The binder covers a largely acidic surface of a PRC-barrel domain-containing protein from Aureimonas. Glutamate and aspartate side chains are spread across the site, together with exposed backbone groups and the last few residues of the chain.

Target sequence: MHRMILAATSALLLSGAAVQAQQAAAVEVNENVMLMPWNKSVDAIEGAKVLKSGDGVELGEVEAVLGTDANTPVALVVDFKGTTTGFTGSKVIPIDRFSPDGNRLTLTTSAAEIASFPEYAG

Starting design, a helical minibinder of 88 residues: SLSLAERIAQVRQALREFQADYEEFARMLRRVKAAGPGGEEARERLLKMIKQTQRELRQAGLQAPAQVQPQVQELKVKFRDLFHALQQ

Predicted structure:
């Protein structure tokens, strides 16, 4: 039902070449694609908790996996809880800032670097 | 080609459908919680449904006109709350 309506909306997205990508990696990666260094699918990563490197404080969770196309993951969107200074908003963060930690991810970066990453528009 | 007003109307209809999905998933969540440990398969199915709907809502949000963005964001919060409640 809503898939048909989303298909019409998605057609606007396709015409948009928009990927102007000021969000760099504007395309959502397919849920069955594997992030091979981690041996985890996109579906497994969506919703995963993101912990701060060093102290393990929960920073937020993965909202989406973005790529240069539907099969090429390059970034994660993290929806931050906002309870840790400098770790706020919904940010597009390169995959190489994360490492796997069981069913969770550990984010290694500074609050200053977080501020420099784009806000997720979606 | 659709006018801006027509695009807004289409997105608003999609948002009503997302709201209906939210209400259905909230009912399913209550049943899953009531089943406790014996409801794990139903819980996993609901989790997949929530994630899929969140993907669709993100796609709708990327293309939605500014006039309807507040409603998109409100629904995103609702589905995120469902996801968190299911994980508890």
């Amino acid at each position: 039902m809503h898939r048909m309506i989303l298909a019409a909306t998605s057609a606007l997205l396709l015409s948009g070449a928009a990927v102007q990508a000021q969000q760099a990696a504007a395309v959502e990666v397919n849920e069955n694609v594997m992030l091979m260094p981690w041996n985890k699918s996109v579906d497994a990563i969506e919703g995963a908790k993101v912990l701060k490197s060093g102290d393990g404080v929960e920073l937020g969770e993965v909202e989406a996996v973005l790529g240069t196309d539907a099969n090429t993951p390059v970034a994660l969107v993290v929806d931050f809880k906002g309870t840790t200074t400098g770790f706020t908003g919904s940010k597009v963060i390169p995959i190489d800032r994360f490492s796997p930690d069981g069913n969770r991810l550990t984010l290694t970066t500074s609050a200053a670097e977080i501020a420099s990453f784009p806000e997720y528009a979606g | 080609s659709l006018s801006l007003a027509e695009r807004i109307a289409q997105v608003r209809q999609a948002l009503r459908e997302f709201q209906a999905d939210y209400e259905e998933f909230a009912r399913m969540l209550r049943r899953v919680k009531a089943a406790g440990p014996g409801g794990e398969e139903a819980r996993e199915r609901l989790l997949k449904m929530i994630k899929q709907t969140q993907r669709e809502l993100r796609q709708a949000g990327l293309q939605a006109p500014a006039q309807v963005q507040p409603q998109v964001q409100e629904l995103k919060v609702k589905f995120r709350d469902l996801f968190h409640a299911l994980q508890q």

The binder's second helix holds K51 against the backbone of target D43 and E46, while R55 and R58 form salt bridges with target carboxylates and L62 rests on the target's C-terminal tail. From the third helix, K76 hydrogen-bonds to the backbone of target G122, and R80, F83 and H84 meet target D79, G47 and E61, respectively.

All structures and changes in binding described here are computed predictions, not measurements. Each variant is made from the running best, initially the starting design, and compared with it.

## Variant 1: A14Q

A14, in the binder's first helix, has no stable contact with the target. Replacing it with glutamine is predicted to impair binding. The variant cannot be placed reliably on the target, so no contact explains the loss, although a longer side chain may be hard to accommodate here.

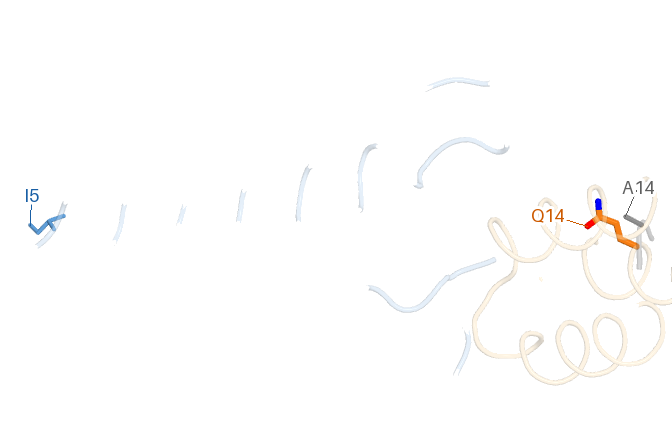
A14Q near target I5, with the old side chain in gray, the new one in orange and the target residue in blue. Only one of the repeated predictions is pictured each time, with dashes for its possible hydrogen bonds; the text counts only contacts that most of the models share.

## Variant 2: A14L

The same noncontacting alanine becomes leucine, which is large and nonpolar. This edit is also computed to be unfavorable, and the binding geometry is again uncertain. Since a polar and a nonpolar replacement both fall behind, size is a likelier cause than polarity. A14 stays.

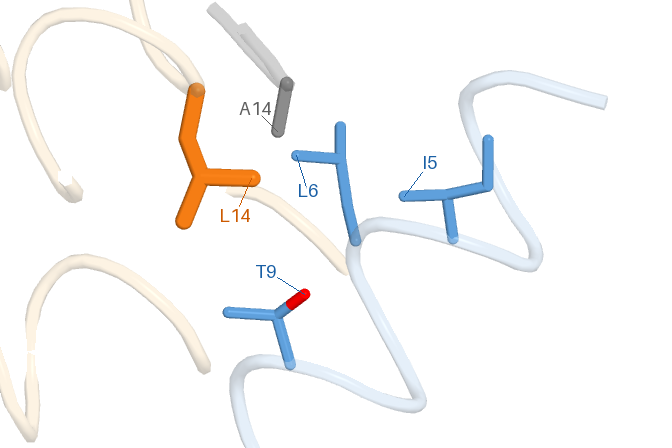
A14L with target I5, L6 and T9.

## Variant 3: E17V

Valine replaces E17, a first-helix residue with no consistent target partner in the starting design. The variant comes out behind in the prediction and has no well-defined position on the target. Loss of the negative charge may contribute, as may the modest helix propensity of a β-branched residue.

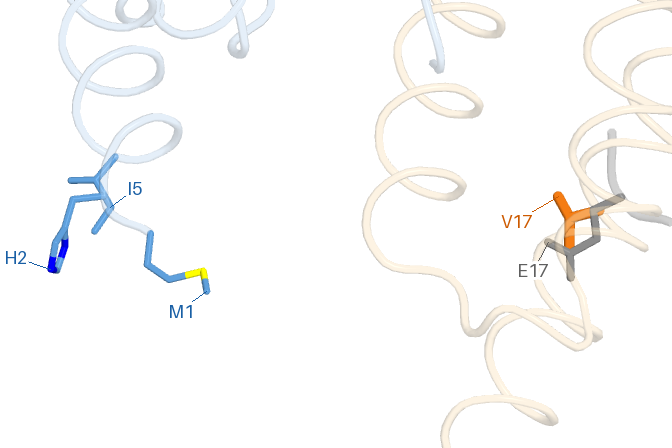
E17V beside target M1, H2 and I5.

## Variant 4: E17L/F83L

Leucine replaces both binder E17, which lacks a regular contact, and F83, whose ring lies against target G47. Together the edits are expected to hurt severely. No dependable arrangement of the complex emerges. Leucine may cover a glycine less well than a flat ring does, but that cost cannot be separated from the loss of the glutamate.

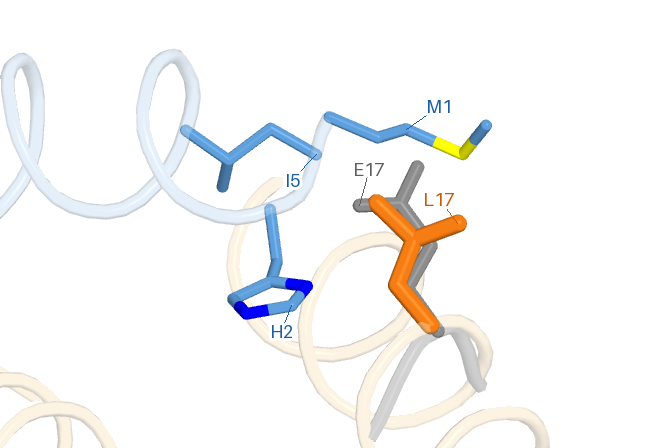
E17L with target M1, H2 and I5, the variant superimposed on the earlier design's pose.

## Variant 5: R55E

Binder R55, in the second helix, lies against target E31 and forms salt bridges with D43 and E46. Reversing its charge is computed to be strongly unfavorable. The resulting pose is uncertain, but the original contacts suggest a reason: glutamate removes an attraction and brings a negative charge toward a cluster of carboxylates.

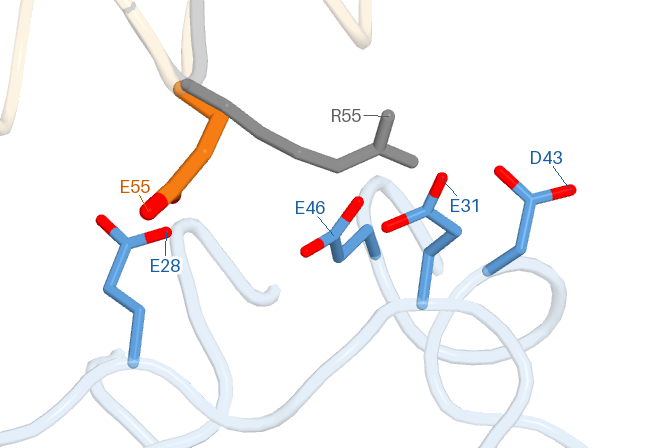
R55E among target E28, E31, D43 and E46, the variant overlaid on the earlier design's pose.

## Variant 6: E17M

Binder E17, still without a fixed partner, becomes a flexible, uncharged methionine. The variant comes out far behind in the prediction, with no trustworthy placement. Methionine suits helices, so poor helix formation cannot be the whole explanation at this position. Loss of the carboxylate is the more plausible common cause. The starting design remains the running best.

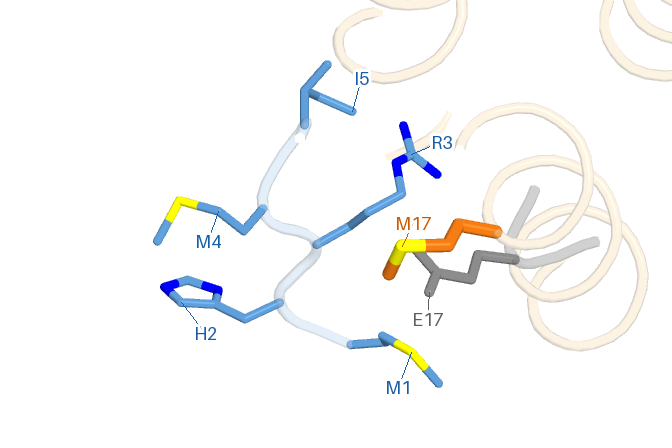
E17M alongside target M1, H2, R3, M4 and I5.

## Variant 7: R80K

In the binder's third helix, R80 forms a salt bridge with target D79. Exchanging it for lysine is predicted to improve binding. K80 keeps the bridge, and the binder shifts on the target. A compact ammonium group may permit a better fit than the broad guanidinium while supplying the same charge. R80K is carried forward in the new running best.

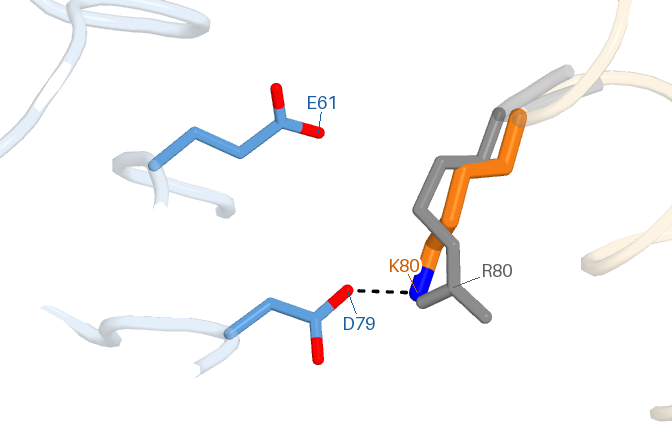
R80K with target E61 and D79.

## Variant 8: F83N

Asparagine replaces binder F83, the aromatic residue resting on target G47. The edit is expected to hurt. N83 finds no lasting contact and the binder moves, gaining a salt bridge from its K76 to target E63 that evidently does not compensate. Glycine leaves the backbone of a strand exposed, and a short amide probably covers it less well than a ring. F83 is retained.

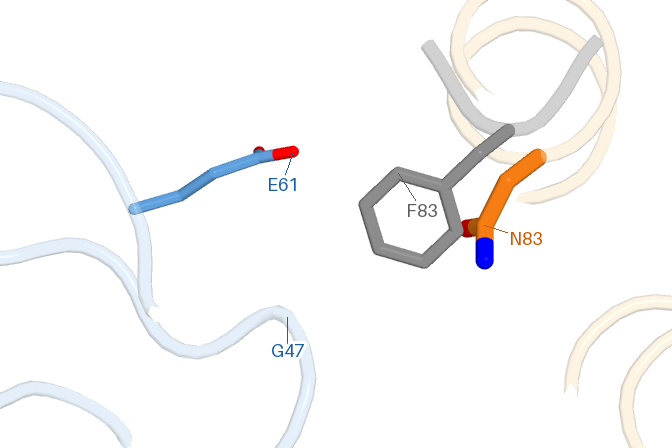
F83N near target G47 and E61.

## Variant 9: Q10L/E74A

Q10 in the binder's first helix becomes leucine, and E74 in the third becomes alanine. Neither original residue touches the target consistently. The pair comes out ahead in the prediction. L10 only grazes target L12 and A74 has no regular partner, but binder K76 gains a salt bridge with target E63.

Removing a negative charge may ease the approach to an acidic surface, and leucine may add a little nonpolar contact, though neither edit is isolated here. Both join R80K in the running best.

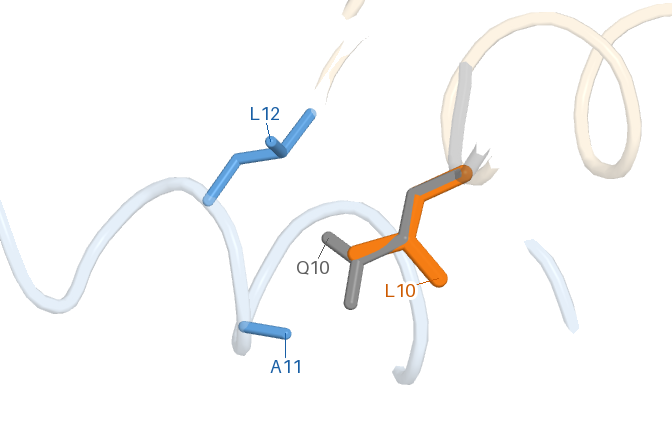
Q10L with target A11 and L12, the old binder superimposed on the new pose.

## Variant 10: A74E/K80R

Two binder positions return to their starting residues: A74, which has no settled contact, and K80, which pairs with target D79. The combination is computed to be unfavorable. E74 remains without a partner, R80 still bridges to D79, and the pose changes. The result agrees with the earlier preference for lysine, but the restored acid could also contribute. Neither reversion is kept.

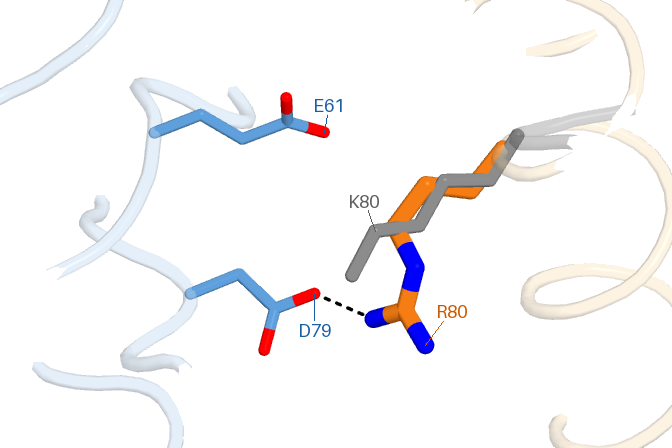
K80R beside target E61 and D79.

## Variant 11: E17D

In the running best, binder E17 now lies against target I5. Shortening it to aspartate leaves predicted binding essentially unchanged. D17 instead touches target R3 and makes a backbone hydrogen bond with it. Set beside the nonpolar replacements, this suggests that acidic character matters more here than length or a particular partner. The running best keeps E17.

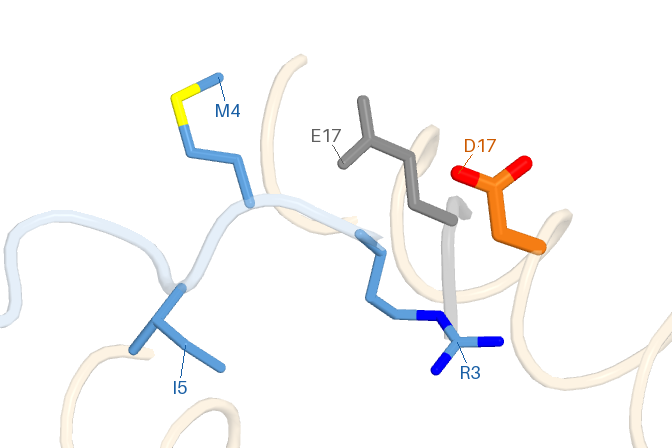
E17D with target R3, M4 and I5.

## Variant 12: E17R/L62A

Binder E17, next to target I5, becomes arginine, while L62, which rests on target A121 and G122, is cut back to alanine. These edits are predicted to impair binding greatly. The complex has no reliable geometry from which to read new contacts. Charge reversal in the first helix and lost packing against the target's tail are both plausible causes, and their shares are unknown.

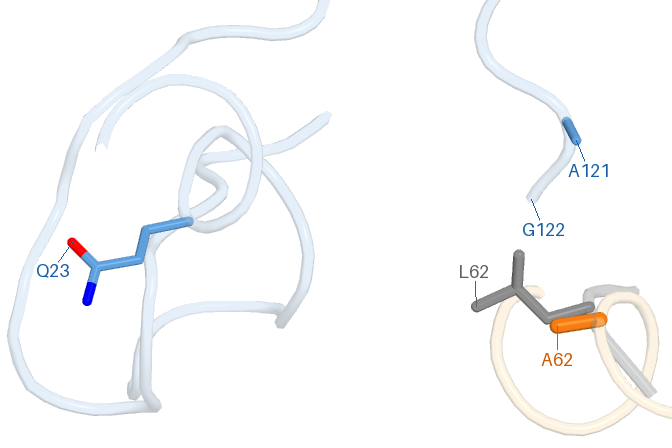
L62A near target Q23, A121 and G122.

## Variant 13: R58N

Binder R58 lies among target E28, E63, A64 and Y120, forms salt bridges with E28 and E46, and hydrogen-bonds to the backbone of E63. With asparagine in its place, the variant comes out behind in the prediction.

N58 bonds to the backbone of target G122, and the binder repositions. Its R43 pairs with target E61 but also approaches the like-charged K49, and its L47 meets target G47. Meanwhile, binder K51 loses its backbone hydrogen bonds and R55 leaves target E31. The reach and charge of R58 probably hold the second helix in register, and the arginine stays.

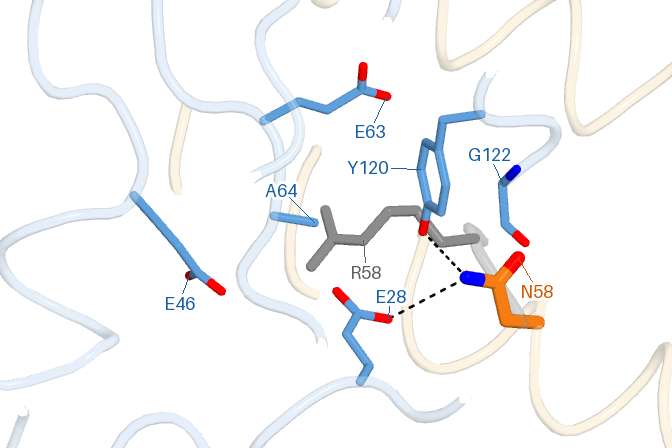
R58N among target E28, E46, E63, A64, Y120 and G122.

## Variant 14: H84D

Aspartate replaces binder H84, which touches target E61 and hydrogen-bonds to it. The change is expected to hurt. D84 puts a negative charge close to that glutamate, and binder K80 switches its salt bridge from target D79 to E61. Trading a hydrogen bond for repulsion is the likely cost, and the edit is not retained.

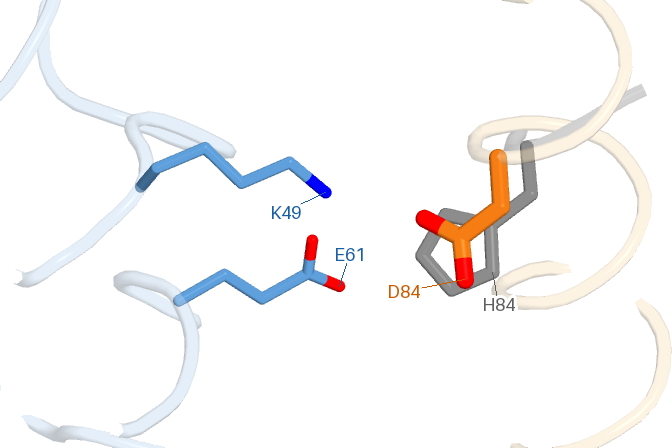
H84D with target K49 and E61.

## Variant 15: G61A

Binder G61 sits within the second helix and makes no persistent target contact. Adding a methyl group to give alanine is computed to be strongly favorable. A61 fits against target G122, the pose adjusts, and binder E24 comes into contact with target M1.

Alanine may fill a small gap beside the target's tail. It also favors a helical backbone much more than glycine does, which could steady the segment carrying R58 and L62. G61A enters the running best.

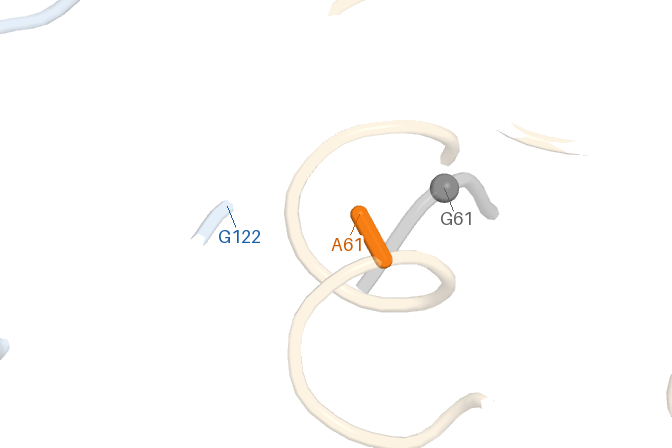
G61A beside target G122.

## Variant 16: K80E

Glutamate replaces binder K80, the salt-bridge partner of target D79. This reversal is predicted to impair binding. E80 lies near target E63 and D79, so repulsion probably takes the place of attraction. Both lysine and arginine can form the bridge here, whereas an acid cannot. K80 stays.

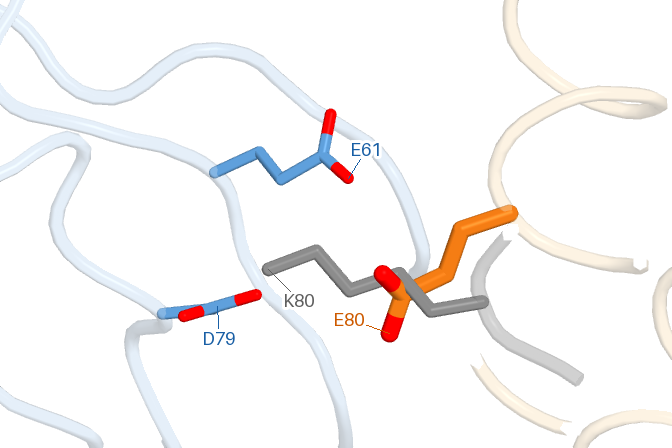
K80E with target E61 and D79.

## What the target wants from a binder

The best design overall carries Q10L/G61A/E74A/R80K. It comes out far ahead of the starting design in the prediction, and its interface is modelled with confidence.

Final sequence: SLSLAERIALVRQALREFQADYEEFARMLRRVKAAGPGGEEARERLLKMIKQTQRELRQAALQAPAQVQPQVQALKVKFKDLFHALQQ

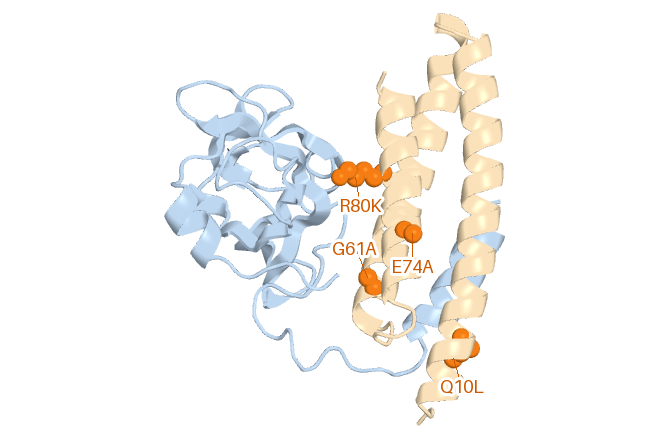
The final complex, with the target in pale blue, the binder in pale orange and the side chains that differ from the start as orange spheres.

The predictions favor a binder that presents positive charges and hydrogen-bond donors to the target's acidic surface. On the second helix, this means arginine at 55 for target D43 and E46, and at 58 for target E28 and E46. On the third, it means lysine in preference to arginine at 80 for target D79, and histidine at 84 for target E61. Binder K48, K51, Q73 and K76 extend this polar network in the final model, although none is tested by an edit.

Around the target's glycines, the predictions favor close nonpolar packing: an aromatic ring at binder position 83 over G47, and alanine at 61 against G122. Binder L62 also covers the tail, but is only changed alongside another edit. The first helix, which lies along the target's N-terminal segment, does best with a small residue at 14 and an acid at 17. Binder L10 and A74 are favored as a pair.

The changes to avoid, by these predictions, are acids at binder positions 55, 80 and 84, short amides at 58 and 83, larger side chains at 14, nonpolar ones at 17, and glycine at 61.